# A nanobody against a DUF1659 domain-containing protein

## The binding site

Our starting design is a nanobody of 125 residues, and it sits across a strand, a loop and a helix of its target, a DUF1659 domain-containing protein.

Target: MEFILKDQSVQFTFAGEKYSNGKKNRILKNVKKQASAEEVMKVGNALSKLQKDAGIKSARLISYSDIQA

Starting nanobody: QVQLVESGGGVVQPGRSLRLSCAASGSTSSLVYSGWYRQAPGKQRELVASISSSGYITNYADSVKGRFTISRDNSKNTMYLQMNSLKPEDTAVYYCYALADRSYYYSGDDESDYWGQGTQVTVSS

Predicted structure:
């Protein structure tokens, strides 16, 4: 019996006064297990600059695994 | 600096396919995330698809998922968008873009995003 990774996503929470609660969540789905936290944060920071907001408030890796015998 | 050159746009019938290319030149090692936006007349631009420089992170708009595939060939510094099963609502100017990590940029460079000039895709009978 083992966990088999099926999907990974990263949720960024971006800060910014233009957002309705001062923050906005954005999810990038298709995140392979080879992606490092450093690469994820570089992508998030680049997205924050494109969005012209106040930066990343948090980033969270979300993994979905099946249990298989 | 980075220059982006798009190619592959055109006029096609519904149900057909096109492949867009975006070749990057210049200081490409600082790029961390790239993709395609599109804008139809009178509408806001929208994200179509994006890919990290490693290829390990991809993202698609719901309207194109399953029909479009983004990929890259790092040996050619070129990104591709394969557009299958094209529909009239896919008609737009498609812009490639590339985002840089500021930690890789030299101090004083204001450009953290680079854009191509756009290529027209028209899907009509």
């Amino acid at each position: 019996m083992e966990f088999i990774l099926k999907d990974q996503s990263v949720q960024f929470t971006f800060a910014g006064e233009k957002y309705s609660n001062g923050k906005k969540n954005r999810i990038l789905k298709n995140v392979k297990k080879q992606a490092s936290a450093e690469e994820v944060m570089k992508v998030g920071n680049a997205l924050s600059k494109l969005q012209k907001d106040a930066g990343i408030k948090s980033a969270r890796l979300i993994s979905y695994s099946d249990i298989q015998a | 600096q980075v220059q982006l050159v798009e190619s592959g746009g055109g006029v096609v019938q519904p149900g057909r396919s096109l492949r867009l290319s975006c070749a990057a030149s210049g200081s490409t090692s600082s790029l961390v995330y790239s993709g395609w936006y599109r804008q139809a007349p009178g509408k806001q631009r929208e994200l179509v698809a994006s890919i990290s420089s490693s290829g390990y992170i991809t993202n698609y708009a719901d309207s194109v998922k399953g029909r479009f595939t983004i990929s890259r060939d790092n040996s050619k510094n070129t990104m591709y968008l394969q557009m299958n099963s094209l529909k009239p609502e896919d008609t737009a100017v498609y812009y490639c873009y590339a985002l840089a990590d500021r930690s890789y940029y030299y101090s004083g460079d204001d450009e953290s995003d680079y854009w191509g000039q756009g290529t027209q895709v028209t899907v009509s009978s």

Numbering is sequential along each chain, with no antibody scheme. Every structure and binding change we discuss comes from a computational model that judges predicted interfaces, and none is measured.

The nanobody's CDR2 follows the target's strand and loop, making backbone hydrogen bonds with Asn30 and Lys32, and reaches Glu39 on the helix. CDR1 and CDR3 cover that helix from Lys42 to Leu50, where the binder's Leu99 meets the target's Ala46, Leu47 and Leu50.

All replacements are in the binder. Each variant is built on, and compared with, the best design so far, which we call the template.

## Across the binding loops

We begin with tyrosine 33 to tryptophan, isoleucine 57 to phenylalanine and tyrosine 104 to phenylalanine. Tyr33 rests on the target's Val43 and Leu47, Ile57 nestles among its Leu28, Val31, Ala35, Glu39 and Val40, and Tyr104 has no lasting contact. These replacements are expected to lower affinity sharply. The model cannot place the variant reliably, perhaps because larger rings crowd the hydrophobic contacts.

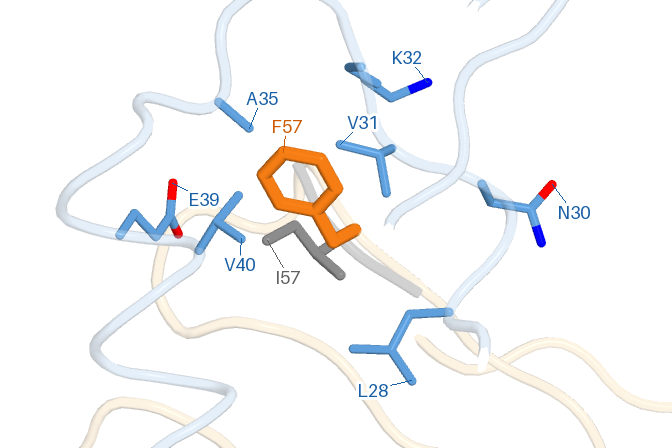
Isoleucine 57 to phenylalanine, laid onto the template's pose near the target's Leu28, Val31 and Val40, with the old side chain gray, the new one orange and target residues blue. Here and below, any dashes link polar atoms that lie close in one sampled model; a bond that most other predictions lack is treated as absent in the text.

Now take tyrosine 56 to phenylalanine, alanine 100 to threonine and arginine 102 to valine. Tyr56 lies against the target's Lys32, Gln34 and Ala35, with a backbone bond to Lys32, while Ala100 grazes its Ala46 and Arg102 its Lys49. In the model, this looks like a better binder, and it becomes the template. Phe56 and Thr100 keep the old contacts, and Val102 settles against the target's Asn45 and Lys49. Removing a positive charge beside a lysine plausibly helps, though the three effects cannot be separated.

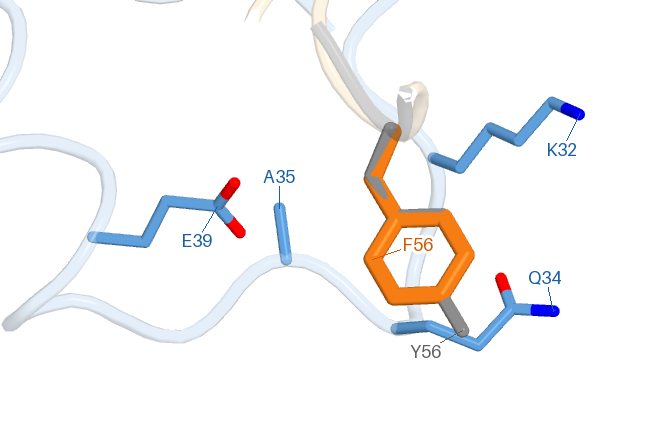
Tyrosine 56 to phenylalanine, beside the target's Lys32, Gln34 and Ala35.

Threonine 58 to serine alters a residue whose backbone bonds to that of the target's Asn30. The prediction seems neutral for binding, so the template stays. Serine keeps the bond, suggesting that threonine's methyl group contributes little.

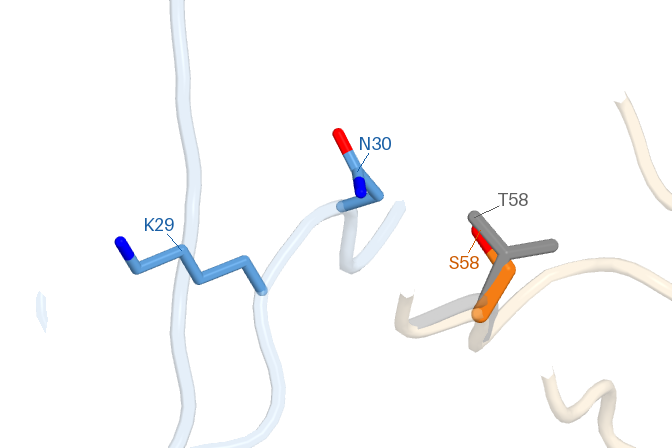
Threonine 58 to serine, beside the target's Lys29 and Asn30.

Serine 112 to glutamine lengthens a side chain that leans on the target's Lys49. Introduced into the template, it produces a predicted loss in binding. Gln112 finds no stable partner, Leu99 loses the target's Leu47, and Asp113 loses its Leu50. The longer side chain may shift CDR3 on the helix.

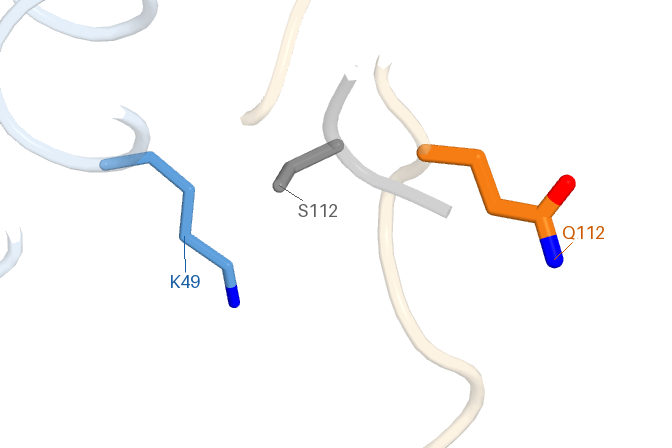
Serine 112 to glutamine, with the target's Lys49.

## The strand and its surroundings

Next come serine 54 to isoleucine, asparagine 59 to glutamine and valine 102 to aspartate. Ser54 hydrogen-bonds to the target's Glu39. In the template, Asn59 touches the target's Leu28 and bonds to the backbone of its Lys29, and Val102 meets its Asn45 and Lys49. The combination is expected to lower affinity greatly. No dependable pose emerges. Isoleucine cannot replace the serine's hydrogen bond, which is one possible cause.

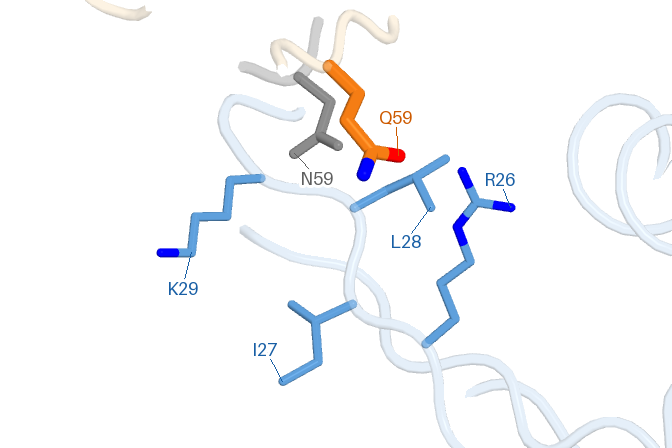
Asparagine 59 to glutamine, along the target's strand from Arg26 to Lys29.

Consider isoleucine 57 to lysine, asparagine 59 to arginine and serine 112 to arginine. The old residues contact, respectively, the target's hydrophobic patch around Val31, its strand and its Lys49. This variant is predicted to be a far worse binder than the template, and its position is uncertain. Adding positive charges to face a lysine-rich site, one at a hydrophobic contact, is probably costly.

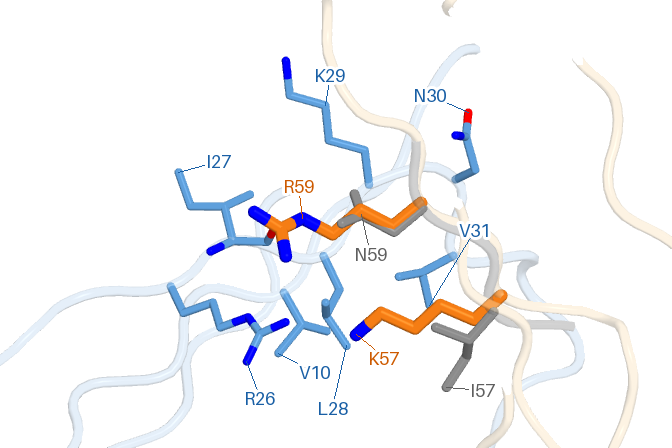
Isoleucine 57 to lysine and asparagine 59 to arginine, laid onto the template's pose near the target's Arg26, Leu28 and Val31.

Another variant combines tyrosine 33 to leucine, threonine 100 to alanine and glutamate 111 to aspartate. Tyr33 now touches the target's Leu28 as well as Val43 and Leu47, Thr100 brushes its Ala46, and Glu111 has no regular partner. Predicted binding seems about the same, and we keep the template. Leu33 holds Val43 and Leu47 but gives up Leu28, while the other contacts are unchanged. An aliphatic side chain can apparently serve at 33, and Thr100 seems dispensable in this combination.

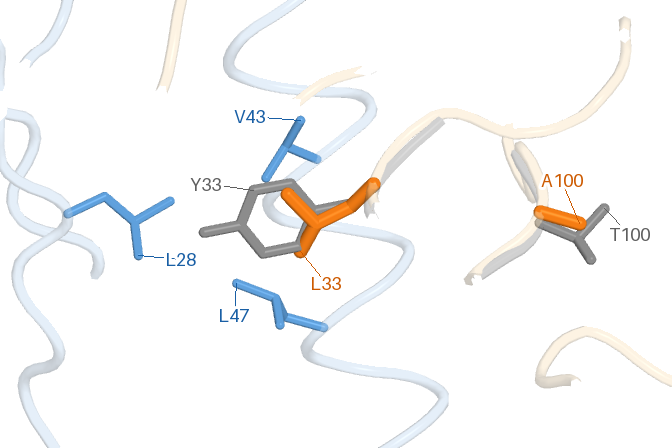
Tyrosine 33 to leucine, from the variant also carrying threonine 100 to alanine, with the target's Leu28, Val43 and Leu47.

Aspartate 101 to glutamate extends a residue that lies against the target's Lys42 and forms a salt bridge with it. It produces no net change in computed binding and is not carried forward. Glutamate keeps both interactions, presumably because the flexible lysine accommodates either length.

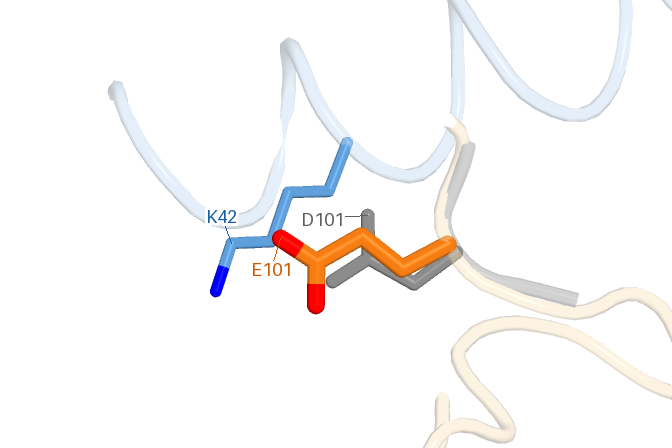
Aspartate 101 to glutamate, with the target's Lys42.

We turn to asparagine 59 to leucine, threonine 100 to histidine and valine 102 to leucine. Asn59 bonds to the target's strand, Thr100 skims its Ala46, and Val102 meets its Asn45 and Lys49. This set is expected to lower affinity substantially, and the model finds no convincing arrangement. Leucine cannot make the asparagine's hydrogen bond, although added bulk in CDR3 could also be responsible.

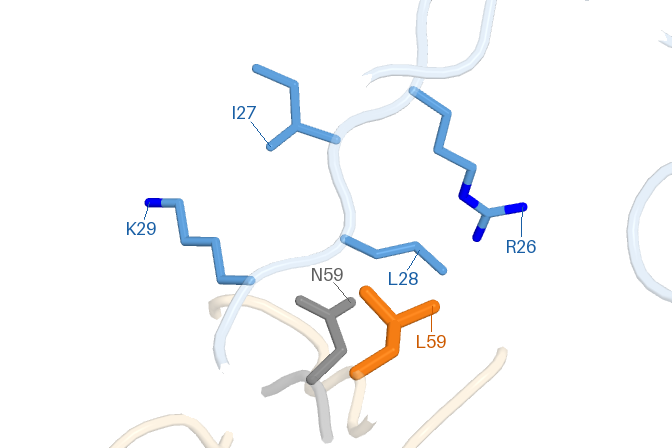
Asparagine 59 to leucine, beside the target's Arg26, Leu28 and Lys29.

Threonine 58 to valine keeps the shape of the residue paired with the target's Asn30 but removes its hydroxyl. As modelled, the variant looks like a worse binder than the template. The backbone pairing survives and another hydrogen bond to Asn30 appears, so the contacts do not explain the loss. Since serine is tolerated, the hydroxyl may matter.

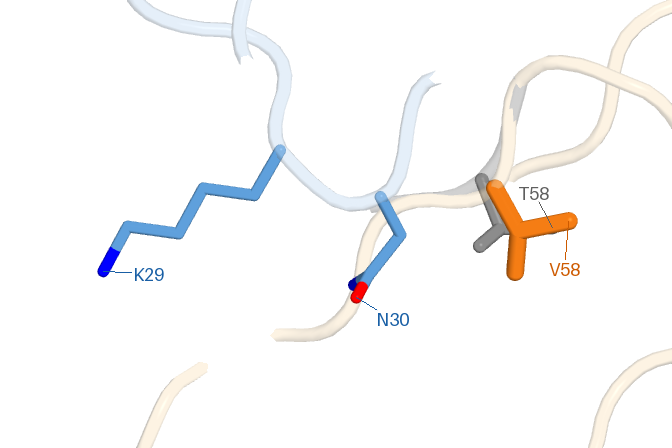
Threonine 58 to valine, beside the target's Lys29 and Asn30.

Now we have isoleucine 57 to asparagine, valine 102 to leucine and serine 112 to tryptophan. Ile57 occupies the target's patch around Val31, and the other two flank its Lys49. In the prediction, these seem to hurt binding badly, leaving no trustworthy pose. A polar amide suits that patch poorly, and tryptophan may be too large at 112, as glutamine appears to be.

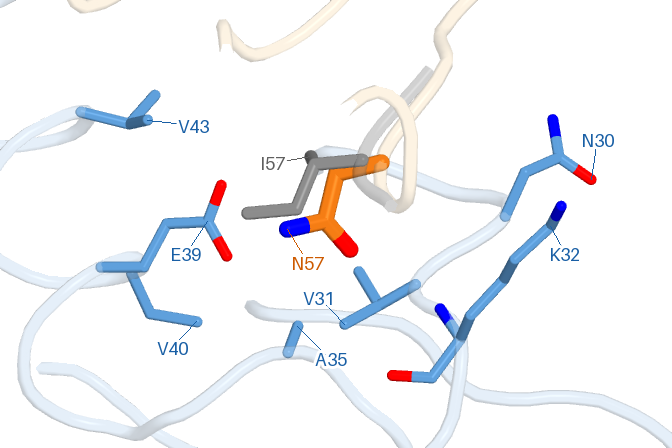
Isoleucine 57 to asparagine, laid onto the template's pose among the target's Val31, Ala35, Glu39 and Val40.

Asparagine 59 to arginine, on its own, changes the residue touching the target's Leu28 and the backbone of its Lys29. It produces a large predicted loss in binding. Arg59 still reaches Leu28, but it loses the hydrogen bond and comes close to the target's Arg26. Repulsion and the missing bond probably both contribute.

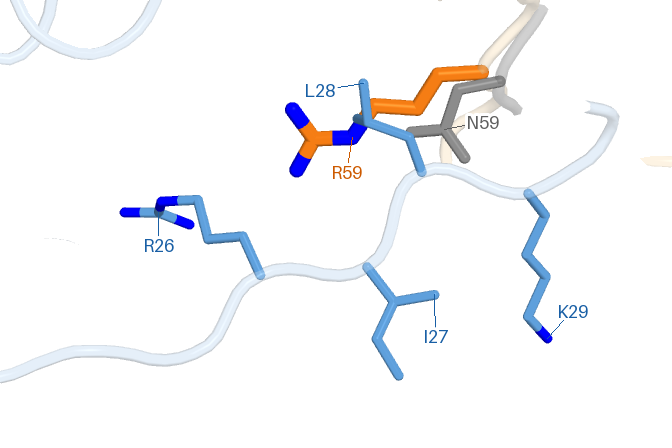
Asparagine 59 to arginine, with the target's Arg26, Leu28 and Lys29.

## The loop and the helix

Take tyrosine 33 to phenylalanine, phenylalanine 56 to leucine and asparagine 59 to leucine. Tyr33 spans the target's Leu28, Val43 and Leu47, Phe56 covers its loop, and Asn59 bonds to its strand. Together they are expected to lower affinity steeply. The model cannot settle on a pose. Losing Asn59 is again a suspect, though the other replacements may share the blame.

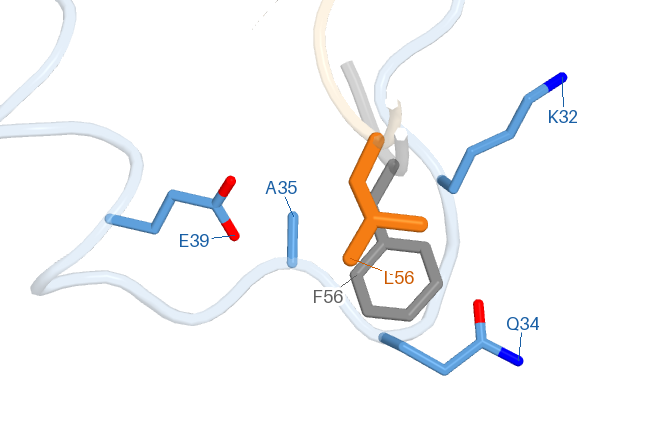
Phenylalanine 56 to leucine, beside the target's Lys32, Gln34 and Ala35.

Serine 52 to proline changes another hydrogen-bond partner of the target's Glu39. Computationally, this looks like a much worse binder than the template, with no well-defined placement. Proline removes the hydroxyl and constrains the backbone, and either could unsettle CDR2.

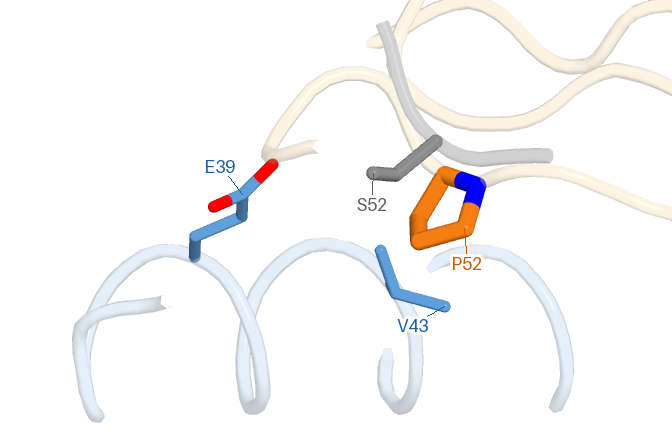
Serine 52 to proline, laid onto the template's pose near the target's Glu39 and Val43.

Serine 54 to tyrosine puts a ring at the neighbouring contact with the target's Glu39. The prediction suggests that it hurts binding severely. The pose is again unreliable. Tyrosine has a hydroxyl, but probably holds it too far out to reproduce the serine's bond.

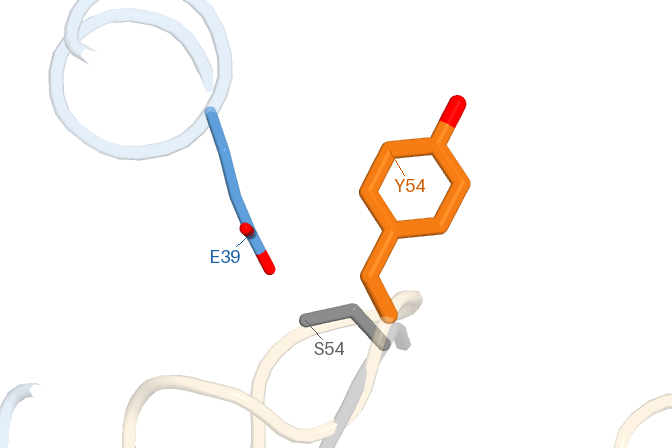
Serine 54 to tyrosine, with the target's Glu39.

Tyrosine 105 to isoleucine changes a CDR3 residue with no persistent target contact. It produces a predicted gain in binding, and this variant becomes the template. Ile105 rests against the target's Lys49. A compact hydrophobic group likely fits the hydrocarbon part of the lysine better than the ring does.

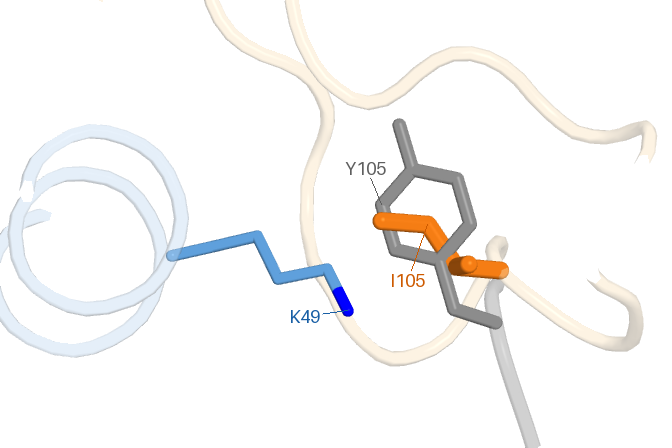
Tyrosine 105 to isoleucine, with the target's Lys49.

Next are serine 54 to glycine, phenylalanine 56 to asparagine and isoleucine 105 to leucine. The old residues contact the target's Glu39, its loop and its Lys49, respectively. The variant is expected to have far lower affinity. Asn56 keeps the loop contacts and gains a bond to Glu39, but Gly54 only grazes Glu39, and Leu105 only grazes Lys49. Tyr33 also loses the target's Leu28, Ile57 its Ala35, and Asn59 the bond to its Lys29. The new bond apparently cannot offset this wider loosening.

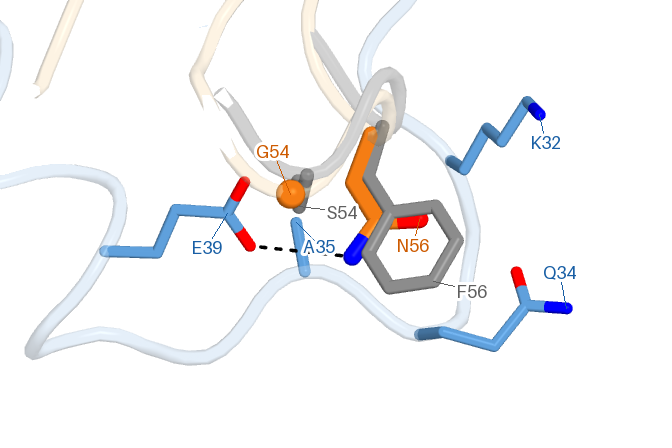
Phenylalanine 56 to asparagine and serine 54 to glycine, with the target's Lys32, Gln34, Ala35 and Glu39.

Consider glycine 55 to proline, threonine 58 to proline and serine 112 to threonine. Gly55 lightly touches the target's Lys32, Thr58 pairs with its Asn30, and Ser112 meets its Lys49. In the model, this looks like a far worse binder than the template, and it cannot be positioned with confidence. Proline lacks a backbone NH and restricts the chain, so the two prolines may disrupt CDR2's pairing with the target.

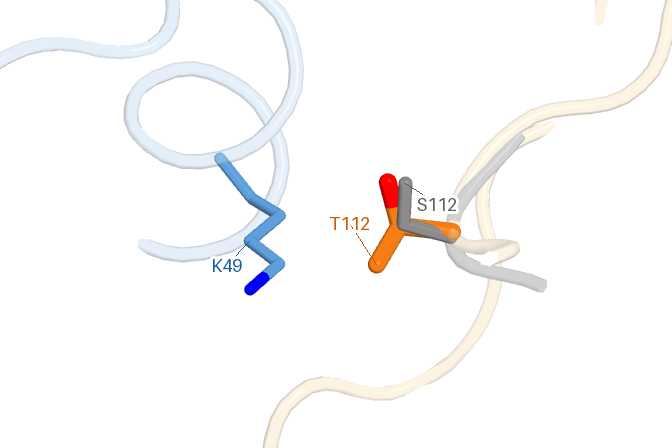
Serine 112 to threonine, laid onto the template's pose near the target's Lys49.

We also have glycine 55 to glutamate, phenylalanine 56 to tryptophan and aspartate 113 to glycine. Gly55 brushes the target's Lys32, Phe56 covers its loop, and Asp113 touches its Leu50. These seem to hurt predicted binding greatly. Trp56 keeps the loop contacts, but neither Glu55 nor Gly113 holds on to the target. Tyr33 loses the target's Leu28 and Asn59 its bond to the strand, suggesting a shift that we cannot assign to one replacement.

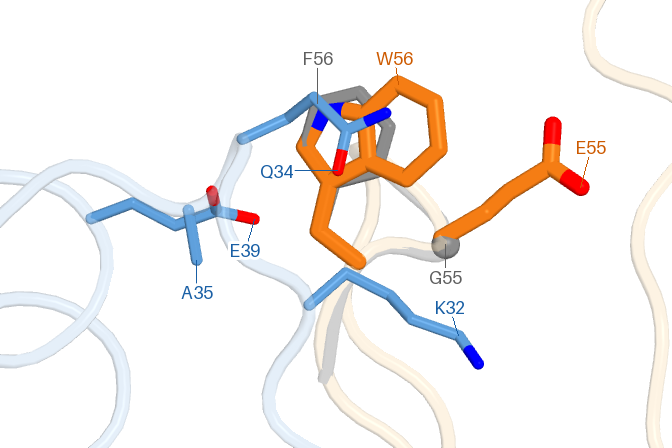
Phenylalanine 56 to tryptophan and glycine 55 to glutamate, with the target's Lys32, Gln34, Ala35 and Glu39.

## The whole interface

The best design carries tyrosine 56 to phenylalanine, alanine 100 to threonine, arginine 102 to valine and tyrosine 105 to isoleucine.

Final nanobody: QVQLVESGGGVVQPGRSLRLSCAASGSTSSLVYSGWYRQAPGKQRELVASISSSGFITNYADSVKGRFTISRDNSKNTMYLQMNSLKPEDTAVYYCYALTDVSYIYSGDDESDYWGQGTQVTVSS

It is predicted to bind far better than the starting design, with moderate confidence in the interface. Ile105 and Ser112 now cover the target's Lys49, while Val102 touches Asn45. The framework's Lys65 lies near the target's Lys29, a possible source of repulsion.

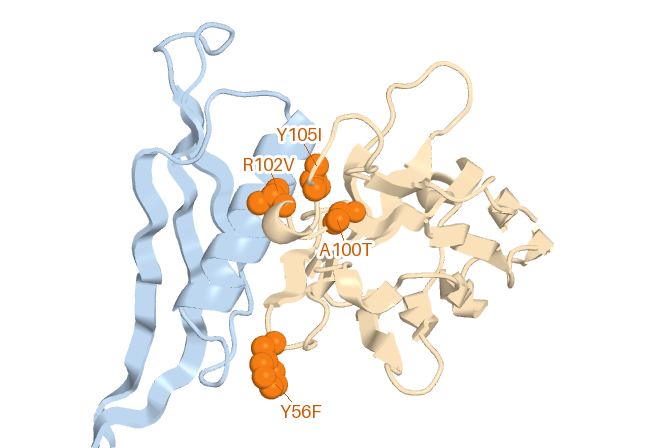
The final complex, with the target pale blue, the binder pale orange and side chains that differ from the start as orange spheres.

So what does this target want? In the binder's CDR2, the predictions favor serines at 52 and 54 for the target's Glu39, isoleucine at 57 for its hydrophobic patch, and asparagine at 59 for its strand. They favor intact backbone pairing at 56 and 58, with phenylalanine or tyrosine at 56 and threonine or serine at 58. The evidence for Ile57 and the ring at 56 comes only from combined replacements.

Along the target's helix, the favored designs keep hydrophobic side chains at binder positions 32, 33 and 99, although 32 and 99 are never varied. Either acid serves at 101, opposite the target's Lys42. Around its Asn45 and Lys49, the predictions favor valine at 102, isoleucine at 105 and a small serine at 112, with Asp113 retained against its Leu50.

They argue against positive charge near the target's Arg26 and probably its Lys49, proline in CDR2, and bulky replacements for the interface serines.